Researcher: The target is an acylphosphatase from Staphylococcus: MKRYLISVHGRVQGVGFRYFTERLALKYHVTGTVQNVNDYVEVIAQGESENLKAFVQAVVNGASPASSVTHHHIEAMNIVPHEEKFKVLG

The starting design is an 88-residue minibinder: MNYSVKEGVKLLKKVLGDMPEMNKLLDKVAKSSEMKEALEFFIQIVDILKKSKNKKIRDQAGFIYDILYDNGYTSKDADKVAEVYDSN

This is the structural model for those sequences.
Amino acid sequence: MKRYLISVHGRVQGVGFRYFTERLALKYHVTGTVQNVNDYVEVIAQGESENLKAFVQAVVNGASPASSVTHHHIEAMNIVPHEEKFKVLG
Amino acid sequence: MNYSVKEGVKLLKKVLGDMPEMNKLLDKVAKSSEMKEALEFFIQIVDILKKSKNKKIRDQAGFIYDILYDNGYTSKDADKVAEVYDSN
Repeated sequence: MKRYLISVHGRVQGVGFRYFTERLALKYHVTGTVQNVNDYVEVIAQGESENLKAFVQAVVNGASPASSVTHHHIEAMNIVPHEEKFKVLG
Repeated sequence: MNYSVKEGVKLLKKVLGDMPEMNKLLDKVAKSSEMKEALEFFIQIVDILKKSKNKKIRDQAGFIYDILYDNGYTSKDADKVAEVYDSN
């Protein structure tokens, strides 16, 4: 079980990124949040290590068909116990 | 950037240009008083967008998801759009 803060930059807003990230989280059993921040997308993701690795790889390579990620940042975070949902925020 | 329904419609008209059938549907979205009504027009819009031979036009279906989330629609609502977008 690991938790990451992921920031993705590029053509990532206005392209369905939040919706498709939510679908990836359901596929890989990841909990956390996604939201638009300034001109980038912030993803907080928690899950089992191998599932989380696959989720992160999909997000940083472009979660949505119309997106193009130019760069990303990943920071480790402390686990949040009993987190059960992945939520789309603003 | 978050977009109201009316702002999203304005941007779509600008990007899509002179598409009378599409502009008519976009006007109906902007005039809708209920989220459920507007969603049905968004579904029709996506059906037209996915059929375009122009990738830039097809890619505007992605923006529809952002408009939905920015205006209080649920993931279940967005899934209805995704079902039409993915159908061939």

How does it sit?

Modeller: Binder helix 4 lies against the target's Gly14–Val15–Gly16 loop and the adjoining helix, which carries Arg18, Tyr19 and Phe20. Binder helix 5 also meets Tyr19, and makes polar contacts with target Glu22 and Arg23. All structures and binding outcomes here are model predictions, with no experiment behind them.

Researcher: In helix 4, binder Asp66 rests against target Gly14, hydrogen-bonds to the backbone of Val15 and Gly16, and forms a salt bridge with Arg18. What does Asp66Asn do?

Modeller: The candidate is predicted to bind far more weakly, and cannot be placed reliably on the target. Asparagine is similar in size but neutral, so the charge probably matters. A carboxylate suits both backbone NH groups and an arginine.

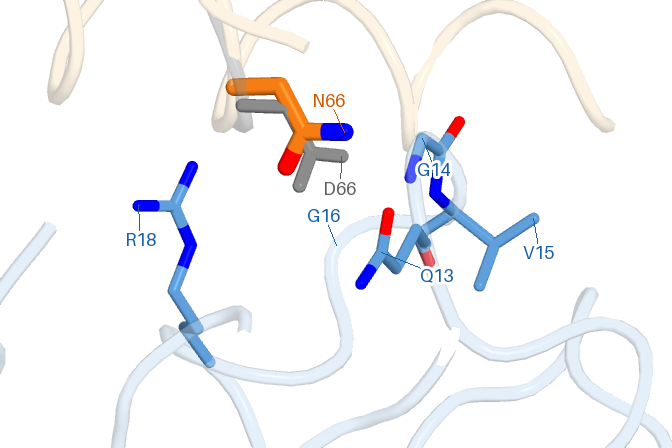
Asp66Asn near target Gln13 to Gly16 and Arg18, with the old side chain gray, the new one orange and target residues blue. Each close-up shows one of several predicted models, with close polar atoms joined by dashes; the text follows the consensus of the predictions, so the two can differ.

Researcher: Binder Tyr69, on the same helix, contacts target Arg18, Tyr19 and Val88 and hydrogen-bonds to Glu22. What about Tyr69Glu?

Modeller: Much weaker binding is predicted. The glutamate gains a salt bridge to Arg18 and a hydrogen bond to Tyr19's backbone, but loses Val88 and sits near the negative Glu22. Repulsion and lost hydrophobic surface probably outweigh the gains.

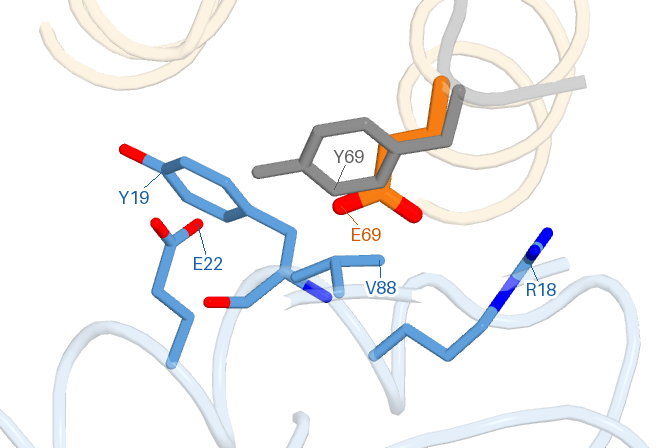
Tyr69Glu with target Arg18, Tyr19, Glu22 and Val88.

Researcher: And Asp66Glu, at the binder residue linking the target's loop to Arg18?

Modeller: It is predicted to bind far more weakly. Glutamate keeps the Arg18 salt bridge and the Gly16 hydrogen bond, but loses the bond to Val15. Charge alone seems insufficient, as the extra methylene probably shifts the carboxylate out of position.

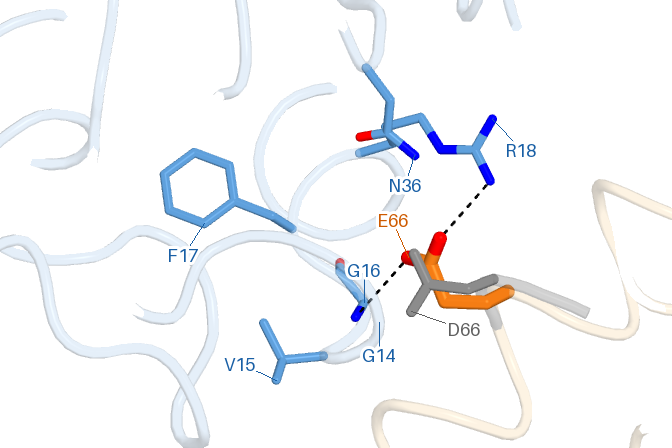
Asp66Glu with target Gly14 to Arg18 and Asn36.

Researcher: Binder Ala78, in helix 5, touches target Tyr19. How does Ala78Lys fare?

Modeller: Predicted binding weakens sharply. The lysine makes no lasting target contact, and the hydrogen bonds from binder Ser75 to target Glu22 and binder Asp79 to target Tyr19 disappear. A long, charged side chain may disturb how helix 5 sits.

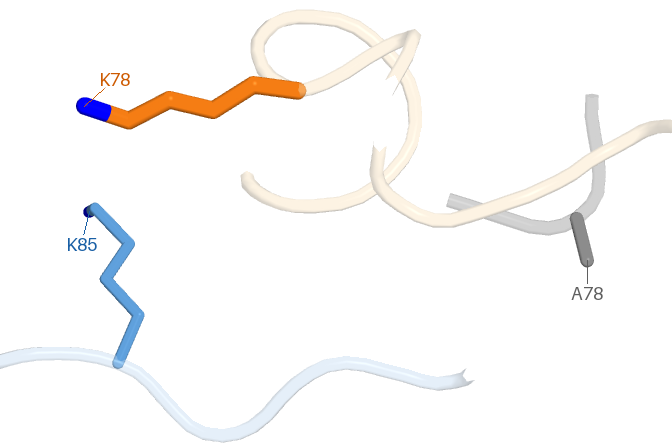
Ala78Lys near target Lys85, with the old binder laid onto the new pose.

Researcher: Further along helix 5, binder Asp86 has no persistent contact with the target. What happens with Asp86Glu?

Modeller: This candidate is predicted to bind more tightly and becomes the parent sequence. The glutamate just grazes target Phe20, which hardly explains the gain. Glutamate generally favors helices more than aspartate does, so it may steady helix 5.

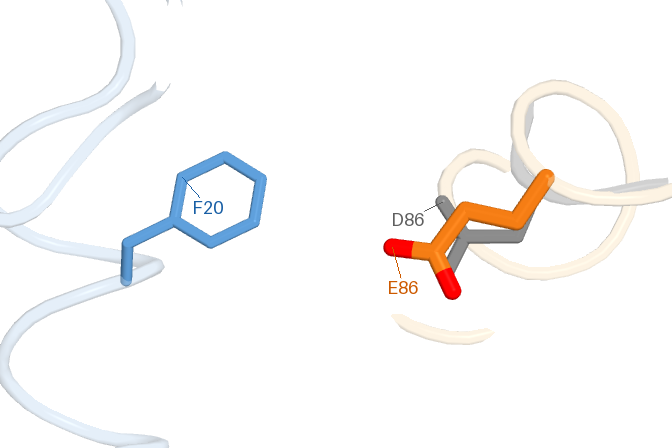
Asp86Glu with target Phe20.

Researcher: On that parent, what does Asp66Phe do in place of the binder's loop-binding carboxylate?

Modeller: The prediction is far weaker binding, with no dependable placement on the target. A bulky ring can replace neither the backbone hydrogen bonds nor the salt bridge, and probably crowds the loop.

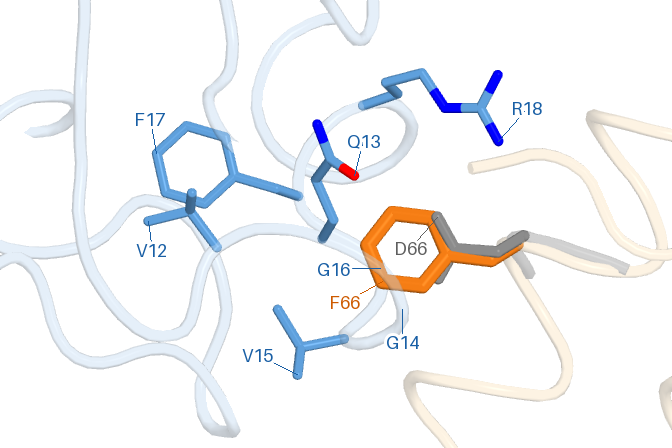
Asp66Phe, laid onto the earlier design's pose, with target Val12 to Arg18.

Researcher: Binder Asn2, in the N-terminal loop, brushes target Gly90. What about Asn2Asp?

Modeller: It is predicted to bind much more weakly. The aspartate holds no regular contact with the target, but losing so faint a touch does not explain the drop. The added negative charge may be unfavorable here.

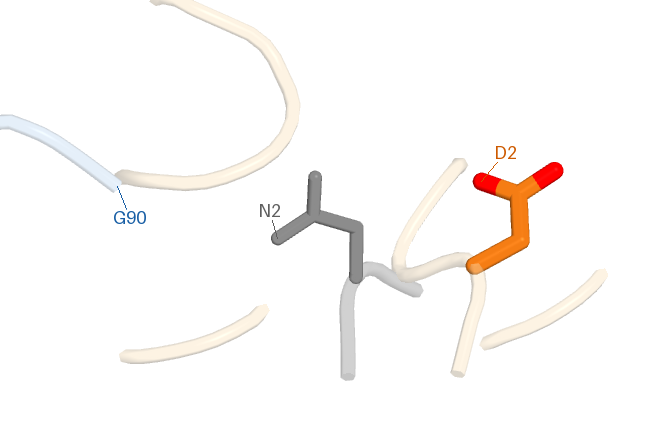
Asn2Asp with target Gly90.

Researcher: What does Tyr69Glu do now that the parent carries Glu86? The binder's tyrosine still meets target Arg18, Tyr19, Glu22 and Val88.

Modeller: Again the candidate is predicted to bind far more weakly. The glutamate pairs with Arg18 and this time keeps the Val88 contact, while binder Asp79 stops leaning against target Tyr19. Both versions put a negative charge beside Glu22, making repulsion a likely contributor.

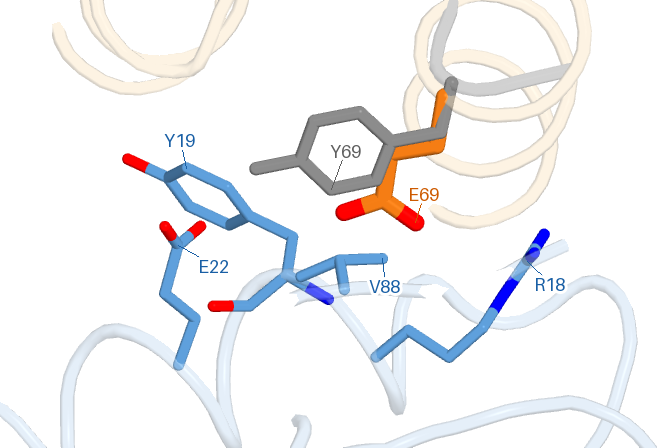
Tyr69Glu in the Glu86 parent, with target Arg18, Tyr19, Glu22 and Val88.

Researcher: Binder Tyr65, in helix 4, lies against target Gly16, Tyr19 and Phe20. How does Tyr65Phe compare?

Modeller: Tighter binding is predicted, so Phe65 joins Glu86 in the parent sequence. The ring keeps the same neighbors. Binder Tyr85 now settles against target Phe20 and Pro65, although binder Asp79 loses its packing against Tyr19. The old hydroxyl made no hydrogen bond to the target, so removing it may suit this hydrophobic patch and let helix 5 close in.

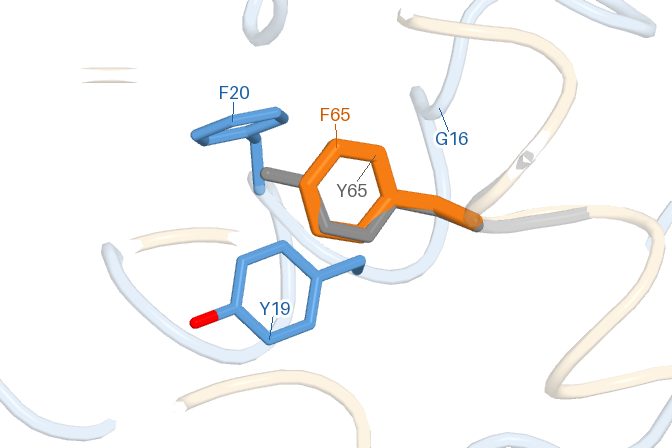
Tyr65Phe with target Gly16, Tyr19 and Phe20.

Researcher: What happens to that helix 5 contact with target Phe20 and Pro65 under Tyr85Gln?

Modeller: The candidate is predicted to bind far more weakly, and glutamine maintains neither contact. A flexible polar side chain is probably a poor substitute for a broad ring against these nonpolar residues.

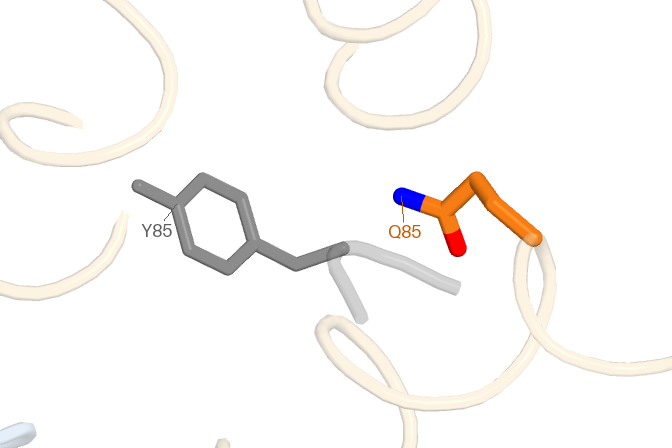
Tyr85Gln, with the old binder laid onto the new pose.

Researcher: In this parent, binder Asp66 hydrogen-bonds to the backbone of target Gly14, Val15 and Gly16 and still pairs with Arg18. And Asp66Leu?

Modeller: Binding is predicted to be far weaker, and the complex has no trustworthy arrangement. Leucine branches like aspartate but is nonpolar, so it would probably cover the loop's NH groups without satisfying them.

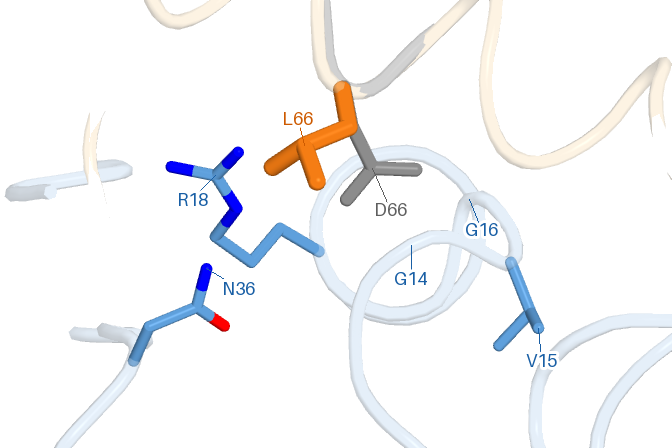
Asp66Leu, laid onto the earlier design's pose, with target Gly14 to Gly16, Arg18 and Asn36.

Researcher: What about Tyr85Ala, at the binder ring facing target Phe20 and Pro65?

Modeller: It is predicted to bind more weakly, though the drop is smaller than with glutamine. Alanine also loses both contacts, which suggests the ring's packing is useful. The contacts do not explain why glutamine costs more.

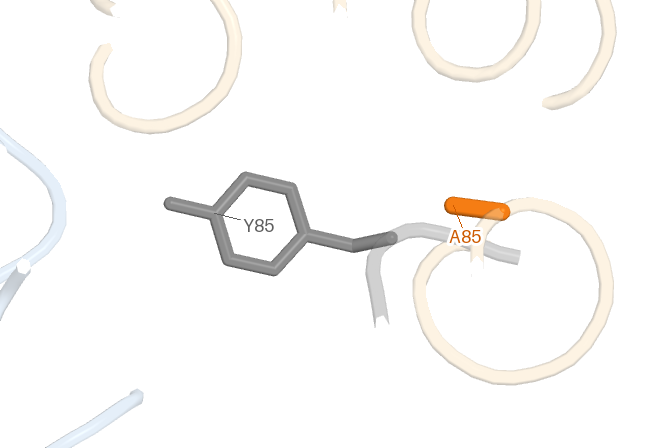
Tyr85Ala, with the old binder laid onto the new pose.

Researcher: Binder Ala78 still touches target Tyr19. What does Ala78Val do?

Modeller: Predicted binding is about the same, and the parent keeps alanine. Valine loses the Tyr19 contact, while binder Tyr85 and Glu86 gain contacts with that residue. The hydrogen bonds from binder Gly62 to target Gly16 and binder Ser75 to target Glu22 go, as does binder Phe65's contact with Phe20. Gains and losses may cancel. Since valine and lysine both leave Tyr19, lysine's penalty more likely reflects its length or charge.

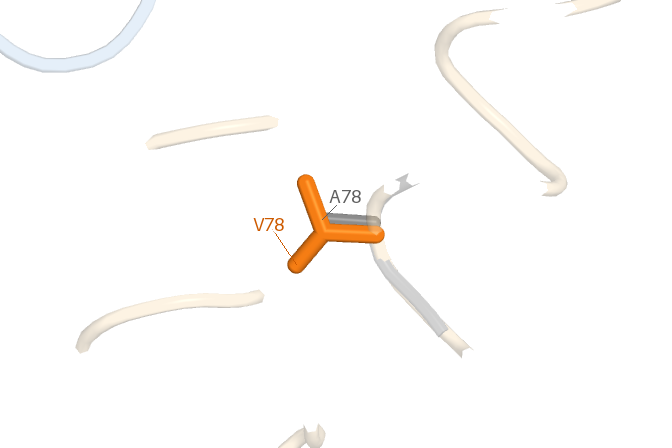
Ala78Val, with the old binder laid onto the new pose.

Researcher: And Tyr69Leu, where the binder's ring spans target Arg18, Tyr19 and Val88 and its hydroxyl reaches Glu22?

Modeller: The candidate is predicted to bind about as tightly as the parent, which retains tyrosine. Leucine stays against Arg18 and Tyr19 but gives up Val88 and the Glu22 hydrogen bond. Those contacts therefore look dispensable, and glutamate's problem was probably putting charge where a hydrophobic side chain fits.

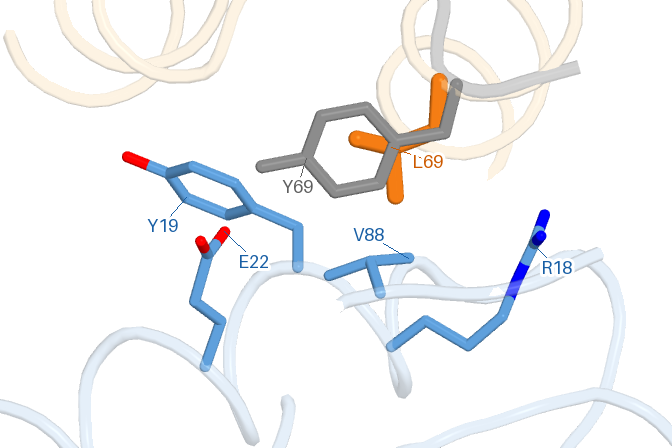
Tyr69Leu with target Arg18, Tyr19, Glu22 and Val88.

Researcher: Binder Asn2 now lightly touches target Arg18, Asn36 and Gly90. How does Asn2Ile fare?

Modeller: Predicted binding is essentially unchanged, and asparagine stays. Isoleucine loses these touches at no apparent cost, which fits the idea that aspartate's charge caused its penalty.

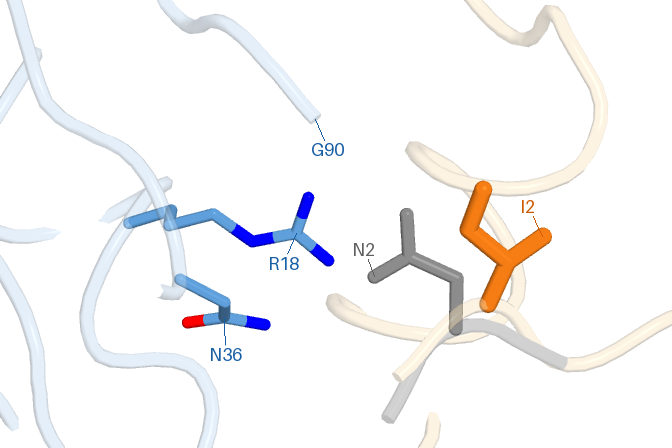
Asn2Ile with target Arg18, Asn36 and Gly90.

Researcher: Binder Ala82, in helix 5, sits against target Tyr19. What about Ala82Glu?

Modeller: It is predicted to bind much more weakly. The glutamate still touches Tyr19, so the contacts give no clear explanation. Fitting a larger, charged group against that ring may be costly.

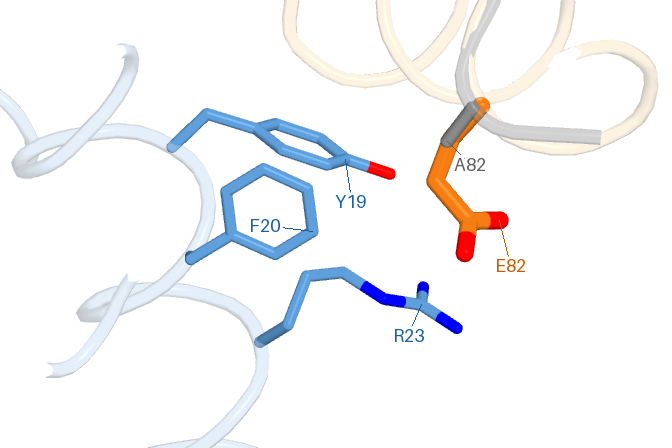
Ala82Glu with target Tyr19, Phe20 and Arg23.

Researcher: Which design comes out best overall?

Modeller: The one carrying Asp86Glu and Tyr65Phe. It has a confidently modelled interface and is predicted to bind far more tightly than the starting design. Its sequence is: MNYSVKEGVKLLKKVLGDMPEMNKLLDKVAKSSEMKEALEFFIQIVDILKKSKNKKIRDQAGFIFDILYDNGYTSKDADKVAEVYESN

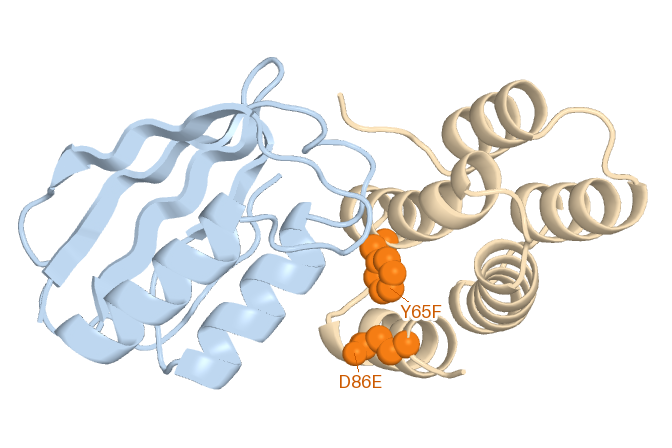
The whole final complex, with the target pale blue, the binder pale orange and the side chains of Phe65 and Glu86 as orange spheres.

Researcher: So what does this target want from a binder?

Modeller: The predictions favor aspartate at binder position 66, whose charge and length suit the target's Gly14–Gly16 backbone and Arg18. Around target Tyr19 and Phe20 they favor hydrophobic packing, with phenylalanine at binder position 65, tyrosine at 85, and tyrosine or leucine at 69. Small nonpolar residues suit 78 and 82, and glutamate is preferred to aspartate at 86.

The salt bridges from binder Asp70 to target Arg18 and binder Asp79 to target Arg23 remain in the final model, but no mutation probes their worth.

The predictions argue against replacing Asp66 even with a close relative, removing the ring at 85, putting long charged side chains at 78 or 82, and adding negative charge at 2 or 69. At 69, even a new salt bridge does not make up for placing an acid beside target Glu22.